Mutating a nanobody against a DUF2794 protein

Target, a DUF2794 domain-containing protein from Alphaproteobacteria: MGEVILLSGRRRRYRVVYFCRGELQQLLRLFSRHVECGEWLDYSIDTDERAAVFCVYRRAHDAPLYEIHKIGPEGHCSTHFLTIAGGSIIKRSQRIDSLLRMFEPPLQAVP

Starting nanobody, numbered sequentially along its chain: DVQLQASGGGSVQAGGSLRLSCVASQNISNILRLGWYRQVPGSQRERVALIYLDSTSYAGSVEGRFTISRDNAKNSIYLQMNNLKPEDSAVYYCRAGSGRGYWGQGTQVTVSS

Predicted starting complex, target first:
């Protein structure tokens, strides 16, 4: 029996925003990299008619360290993405790859 | 860690009203997603109402009859349920946050014809 809030691709998802395969692959690659270096422990995905949310956790029972929101179209607003940290929107983009660049290491300085 | 305490359920005749309350153990002003869900035994839990950022949304079956709201000063989330129908009978759960989130323990609503 699955939990509604943790299910990706629920049976009744016709009106549900979800991460497509390419988006999910990008998120999971990001997650794997950060797990390998010990920064992140776990993730969860939550979906509803307004958004899909990918959450990453430092510890199992903590609030999410980051939340990646895919917000579906509504009225005149098109699909877009947000990164949430500490309850605040810290990045917004119409493209997930652009949004996820915030997690790349800074440019290396030439000595 | 946020703990949620739901209350306000009960029995009511069809056409009646109830107001559900959910009190959080700490400040909820920075929580972007607040919602009410309901579950009938043997069925999956369904979302009934959602506050997300500054917008609200509702399941089609309750739109126009139910209103979700928040009172950040009281760390509380509410669900005003008007014109109740027997099919609204369920255990109602409040939820705060995204992902795993935080859940209240539930409060029973029973609507008789």
């Amino acid at each position: 029996m699955g939990e509604v809030i943790l299910l990706s691709g629920r049976r009744r998802r016709y009106r549900v925003v979800y991460f497509c395969r390419g988006e999910l692959q990008q998120l999971l690659r990001l997650f794997s990299r950060h797990v390998e270096c010990g920064e992140w422990l776990d993730y969860s995905i939550d979906t509803d008619e307004r958004a899909a949310v990918f959450c990453v956790y430092r510890r199992a029972h903590d609030a999410p360290l980051y939340e990646i929101h895919k917000i579906g179209p509504e009225g005149h607003c098109s699909t877009h993405f947000l990164t949430i940290a500490g309850g605040s929107i810290i990045k917004r983009s119409q493209r997930i790859d652009s949004l996820l660049r915030m997690f790349e290491p800074p440019l290396q300085a030439v000595p | 860690d946020v703990q949620l305490q739901a209350s306000g359920g009960g029995s009511v005749q069809a056409g009646g009203s109830l107001r559900l309350s959910c009190v959080a153990s700490q400040n909820i002003s920075n929580i972007l997603r607040l919602g009410w869900y309901r579950q009938v035994p043997g069925s999956q839990r369904e979302r009934v109402a959602l506050i997300y950022l500054d917008s609200t949304s509702y399941a089609g079956s309750v739109e126009g009859r139910f209103t979700i709201s928040r009172d950040n000063a009281k760390n509380s989330i509410y669900l005003q349920m008007n014109n109740l129908k027997p099919e609204d009978s369920a255990v109602y759960y409040c939820r705060a946050g995204s992902g795993r989130g935080y859940w209240g323990q539930g409060t029973q609503v029973t609507v008789s014809s």

However plausible, the structures and binding effects described here were predicted, never measured.

In round 1, the binder mutations L53W, S57N and S98F produced weaker predicted binding than the starting design, which remained the reference. CDR2's L53 and S57 had only grazed the target, while CDR3's S98 lay against target V53 and hydrogen-bonded to target E67. Phenylalanine cannot make that bond, but with no reliable pose, the cause stayed uncertain.

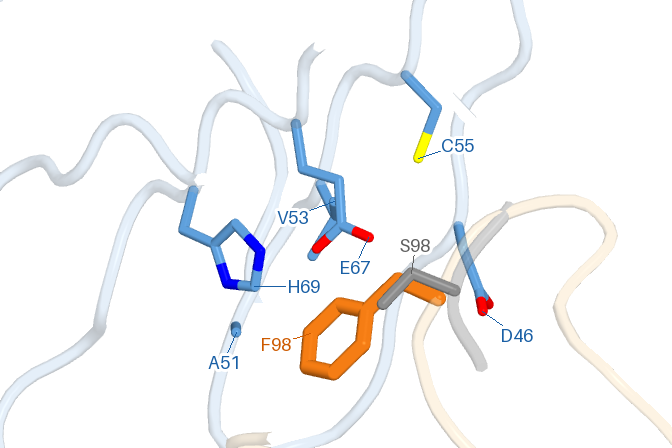
S98F near target V53 and E67, with the old side chain gray, the new one orange and target residues blue. These views use one predicted model apiece and draw its polar contacts as dashes; the text counts only contacts that most of the models share.

Predicted affinity after round 2's Y52R was reduced. This CDR2 tyrosine had rested against target R50, A51, H69 and I71, hydrogen-bonding to H69. The variant could not be placed reliably, suggesting that arginine replaced the ring poorly in this setting.

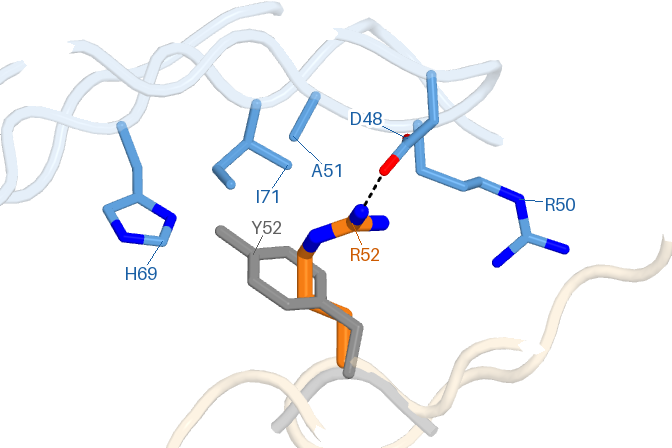
Y52R near target R50, H69 and I71.

Round 3's S57L, R95F and Y102D seemed highly unfavorable to predicted binding. Binder S57 and CDR3's Y102 had made only glancing contact, whereas CDR3's R95 formed a salt bridge with target D46. No dependable pose emerged to separate their effects.

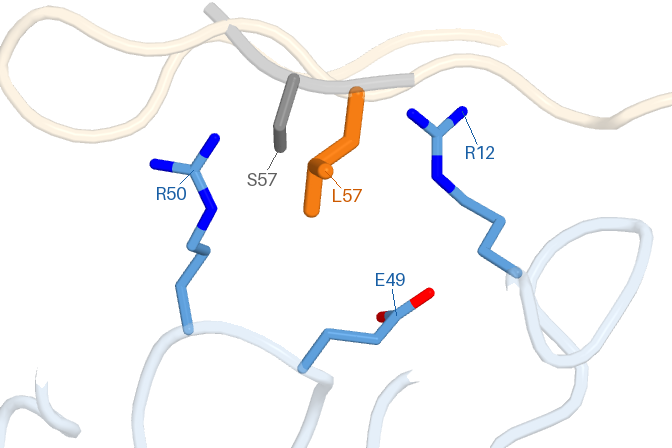
S57L near target E49 and R50.

For the modelled complex, round 4's N30L, R33N and G99L were strongly affinity-reducing. CDR1's N30 and CDR3's G99 had merely brushed the target, but CDR1's R33 paired with target D48. Losing that charge pair may have contributed, although the new pose was unresolved.

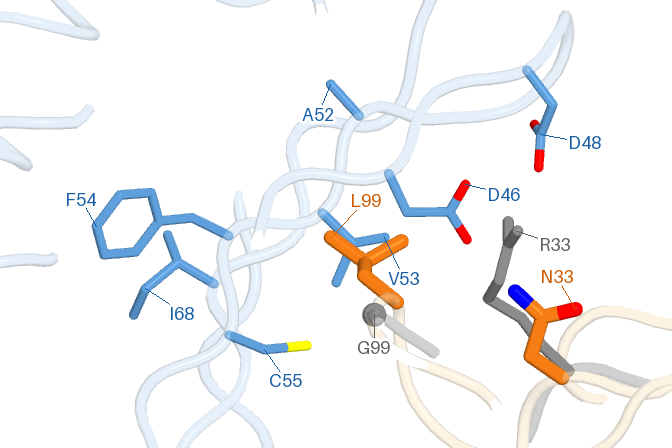
G99L and R33N laid onto the earlier pose, near target D46, D48 and V53.

With round 5's L50K, R95I and G99L, the predicted binding outlook was neutral, and the reference stayed. In a shifted pose, CDR2's K50 formed salt bridges with target D48 and E49, which leucine had no charge to make. Binder I95 and L99 had no lasting contacts, and binder R100 lost its pairing with target D42. Gains and losses apparently cancelled.

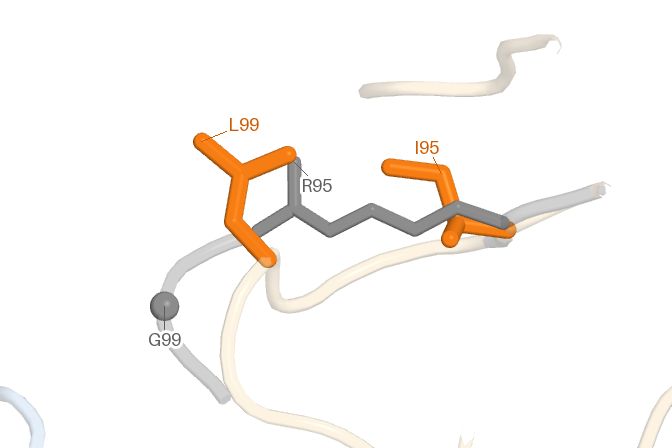
G99L and R95I, with the old binder laid onto the new pose and no target residue close enough to draw.

Computationally, round 6's binder, carrying R33Q, Y52Q and S98N, bound far less favorably than the reference, with no trustworthy pose. Neutral amides replaced the charge facing target D48, the ring beside target H69 and the hydroxyl bonded to target E67. Any of these could have mattered.

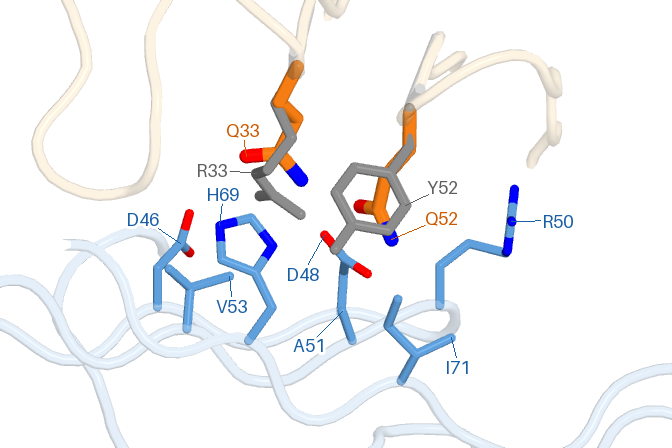
Y52Q and R33Q laid onto the earlier pose, near target D48, H69 and I71.

What L50N, Y52F and S55R produced in round 7, all within CDR2, was much weaker predicted binding and an undetermined pose. Binder L50 and S55 had skimmed target R50, so the added arginine may have met repulsion. Phenylalanine also lacked the tyrosine hydroxyl for bonding to target H69.

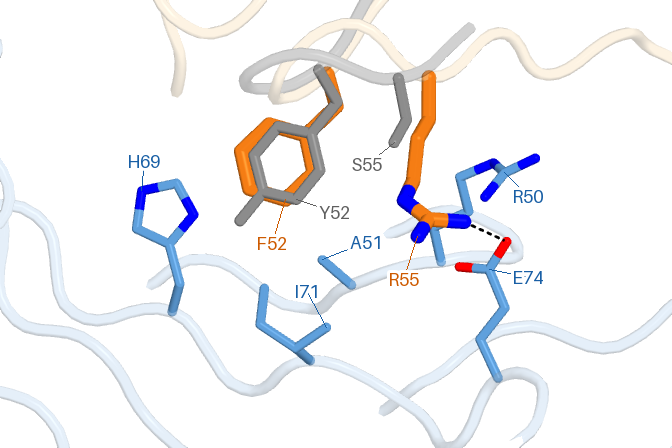
Y52F and S55R near target R50, H69 and E74.

Predicted affinity after round 8's L53A was improved, and this variant became the reference. The leucine had only brushed target I71, L82 and I89, and alanine made no steady contact. The pose shifted, settling binder L50 against target D48 while binder S98 lost its bond to target E67. Trimming an underused side chain perhaps allowed a better fit.

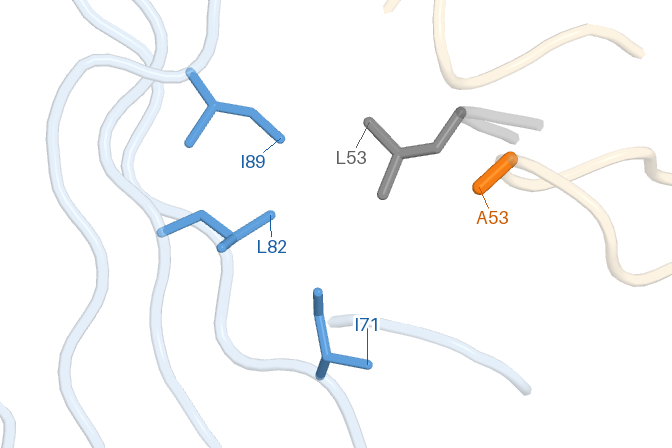
L53A near target I71, L82 and I89.

Round 9's L50I, S55T and S98M appeared very unfavorable to computed binding. Binder L50 had leaned on target D48 and binder S98 on target V53, with S55 at the fringe. Altered branching or added bulk may have spoiled the fit, but no credible pose showed how.

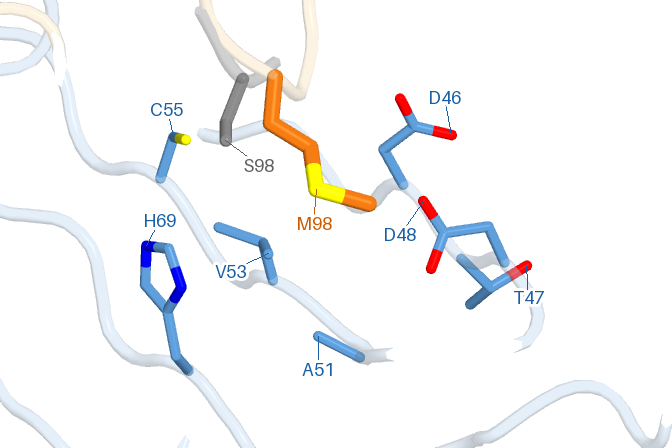
S98M near target D46, V53 and C55.

In round 10, R33M, S55V and CDR3's G101S amounted to a large predicted affinity loss, leaving the pose unclear. Binder S55 and G101 had offered little contact, but R33 by then bridged target D46 and D48. Methionine's lack of charge was therefore a plausible cause.

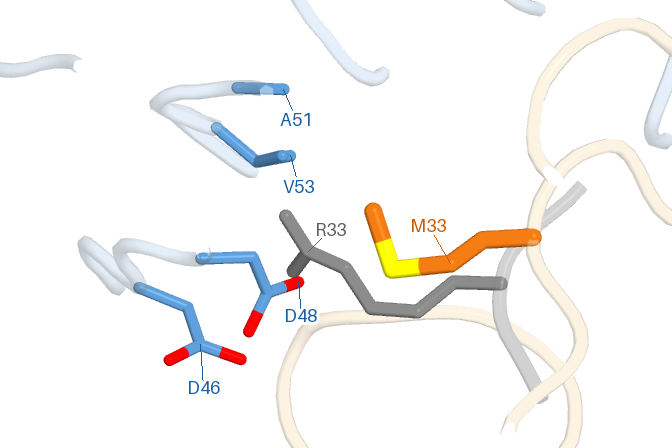
R33M near target D46 and D48.

For round 11's CDR2 mutations Y52F, S55P and Y58H, the modelled binding outlook was negative. Binder F52 still met target R50, A51 and I71 but no longer bonded to H69, while binder P55 and H58 had no persistent contacts. As the pose moved, binder R33 also lost target D46, and new contacts elsewhere apparently did not compensate.

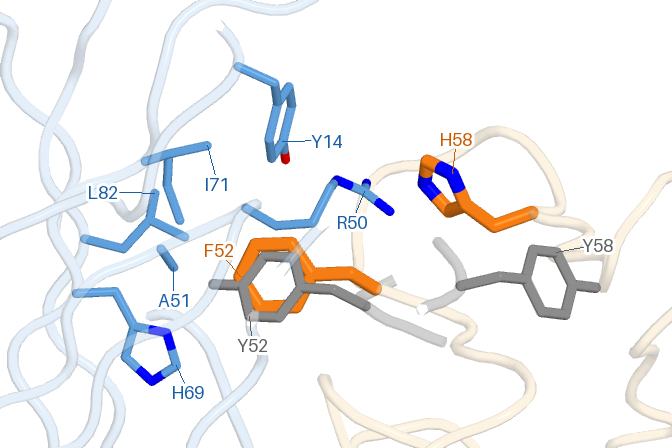
Y52F and Y58H near target Y14, H69 and I71.

Computationally, round 12's R100N in CDR3 bound less favorably than the reference. Asparagine preserved the packing and backbone hydrogen bond with target Y57, but lost the salt bridge to target D42. Binder R33 also let go of target D46. A long, positive side chain seemed to suit position 100 better.

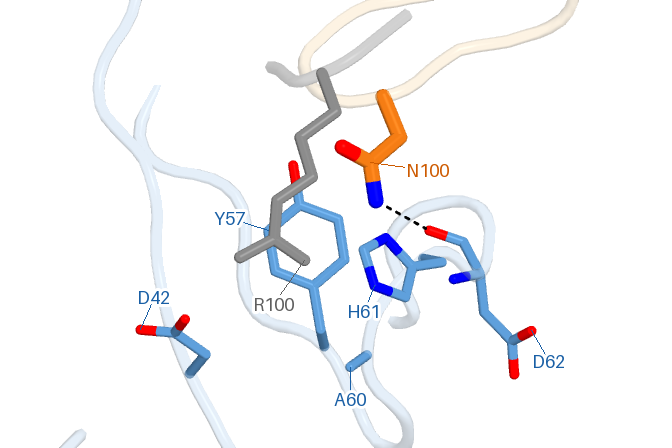
R100N near target D42 and Y57.

Round 13's L32G, Y52R and S55G produced far tighter predicted binding and became the reference, alongside L53A. In CDR1, L32 had rested on target I84; in the shifted pose, G32 hydrogen-bonded through its backbone to target E67. Binder R52 traded the tyrosine's bond to target H69 for salt bridges with target D48 and E49, while G55 had no stable contact. Binder D1, V2 and Q26 gained contacts along target H61 to A63, and binder R95 lost its salt bridge.

Y52R alone had hurt predicted binding in round 2, so its effect probably depended on context. The glycines and A53 may have made room for the new pose, but no single mutation could be credited.

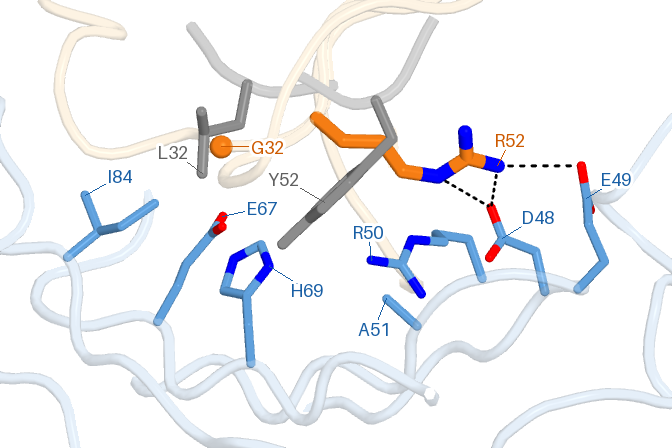
Y52R and L32G near target D48, E49, E67 and I84.

Predicted affinity after round 14's R33Q was sharply reduced, with no reliable pose. The arginine had paired with target D46 and D48 and lain against the latter. Glutamine is polar but shorter and uncharged, so this lone mutation suggested that hydrogen bonding could not replace those salt bridges.

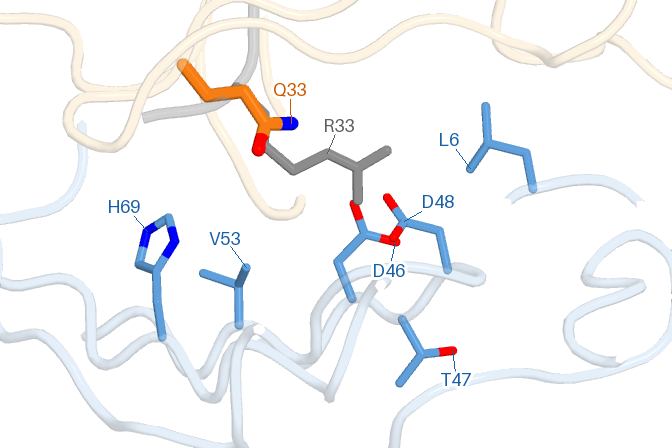
R33Q near target D46 and D48.

Round 15's R52Y, A53G and G101S seemed strongly unfavorable to modelled binding. Binder Y52 bonded to target R50 and lay against I71 and L82, but the salt bridges to D48 and E49 were gone. Glycine gave up A53's packing on target H69 and L82, and binder S101 made no steady contact. The shifted pose also lost packing along target H61 to A63.

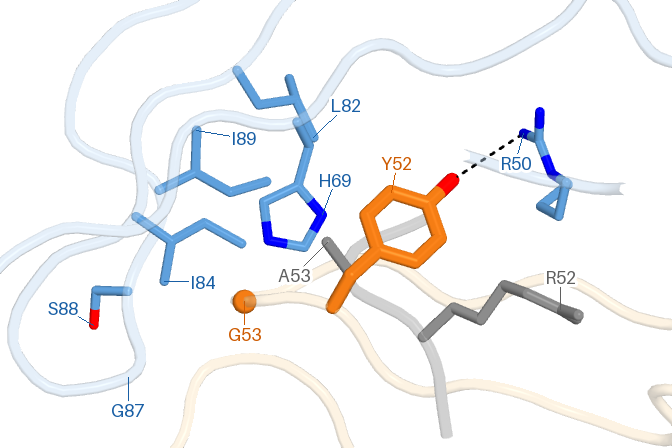
R52Y and A53G near target R50, H69 and L82.

For the predicted complex, round 16's L50G, D54R and R100L were heavily affinity-reducing, with no dependable pose. Binder L50 had only grazed target D48, but CDR2's D54 had paired with target R50, despite nearby acidic E74, and binder R100 with target D42. Reversing one charge and removing the other probably contributed.

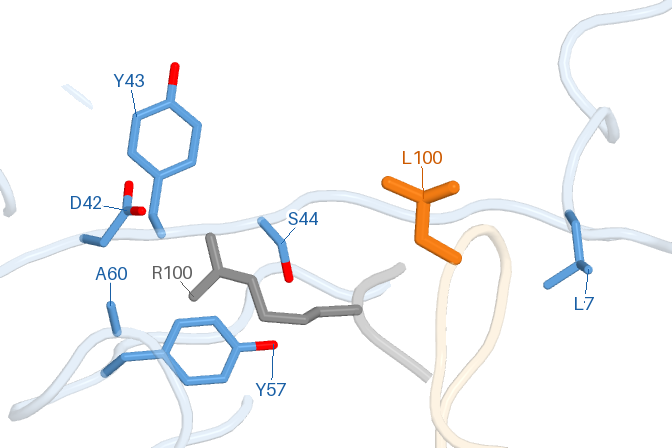
R100L laid onto the earlier pose, near target D42 and Y57.

With round 17's Q26E, G32W and D54N, the computed binding outlook was strongly negative and the pose uncertain. CDR1's Q26 had hydrogen-bonded to target D62, which glutamate could repel. Tryptophan may have crowded the backbone bond to target E67, and asparagine lacked the charge to pair with target R50.

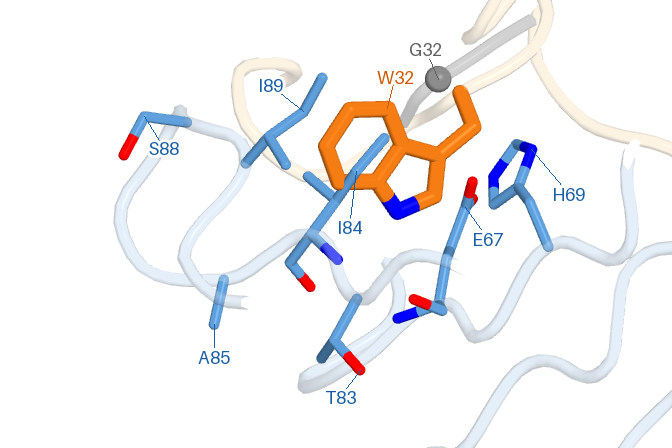
G32W laid onto the earlier pose, near target E67, H69 and I84.

Computationally, round 18's R33F bound far worse than the reference and could not be placed with confidence. A hydrophobic ring offers no counter-charge to target D46 and D48, consistent with the other replacements of this arginine.

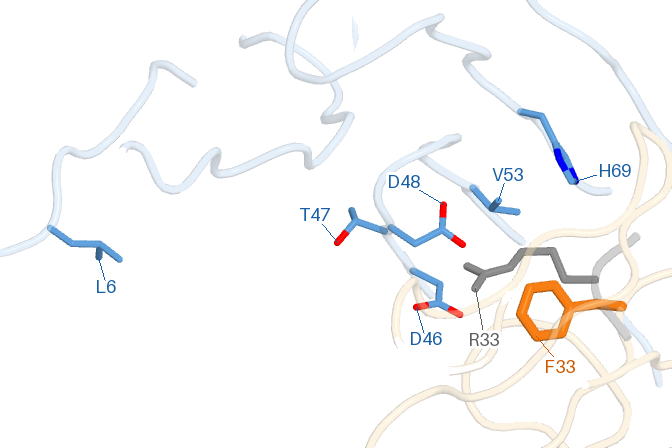
R33F near target D46 and D48.

In round 19, R95Y produced much weaker predicted binding and no trustworthy pose. Binder R95 had by then only brushed target D46, so the contacts did not explain the loss. An aromatic ring might fit poorly here, since phenylalanine had accompanied another large drop and isoleucine a neutral result.

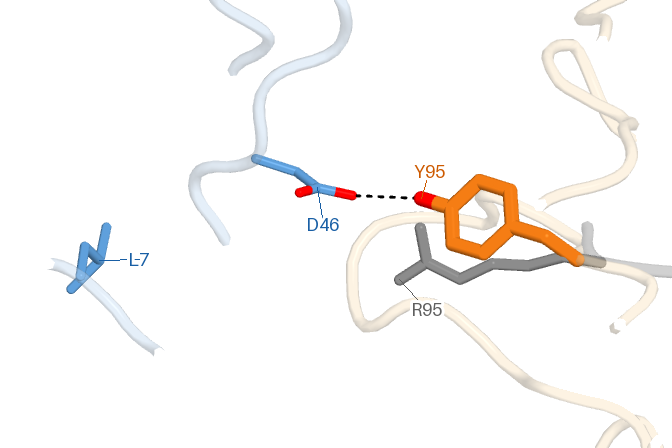
R95Y near target L7 and D46.

The best design was round 13's, carrying L32G, Y52R, L53A and S55G. It was predicted to bind far better than the start, with moderate confidence in its interface.

Final nanobody: DVQLQASGGGSVQAGGSLRLSCVASQNISNIGRLGWYRQVPGSQRERVALIRADGTSYAGSVEGRFTISRDNAKNSIYLQMNNLKPEDSAVYYCRAGSGRGYWGQGTQVTVSS

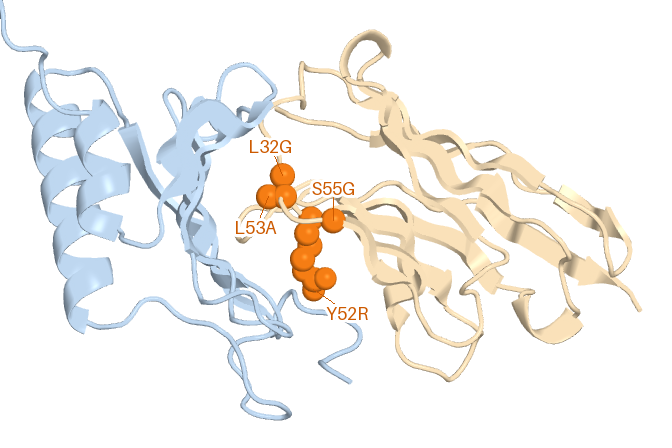
The final complex, with the target pale blue, the binder pale orange and side chains that differ from the start as orange spheres.

Against this target, the predictions favored arginines facing its acidic residues: binder R33 at target D46 and D48, R100 at D42 and, in the final pose, R52 at D48 and E49. Single mutations supported R33 most strongly, then R100. Evidence from combined mutations also favored acidic binder D54 opposite target R50, and neutral, polar Q26 beside target D62.

They likewise favored small residues at close approaches: binder G32 for its backbone bond to target E67, and A53 against target H69 and L82. The changes they discouraged were neutralizing the interface arginines, placing an aromatic ring at binder position 95 and, less certainly, adding bulk at binder positions 32 and 98.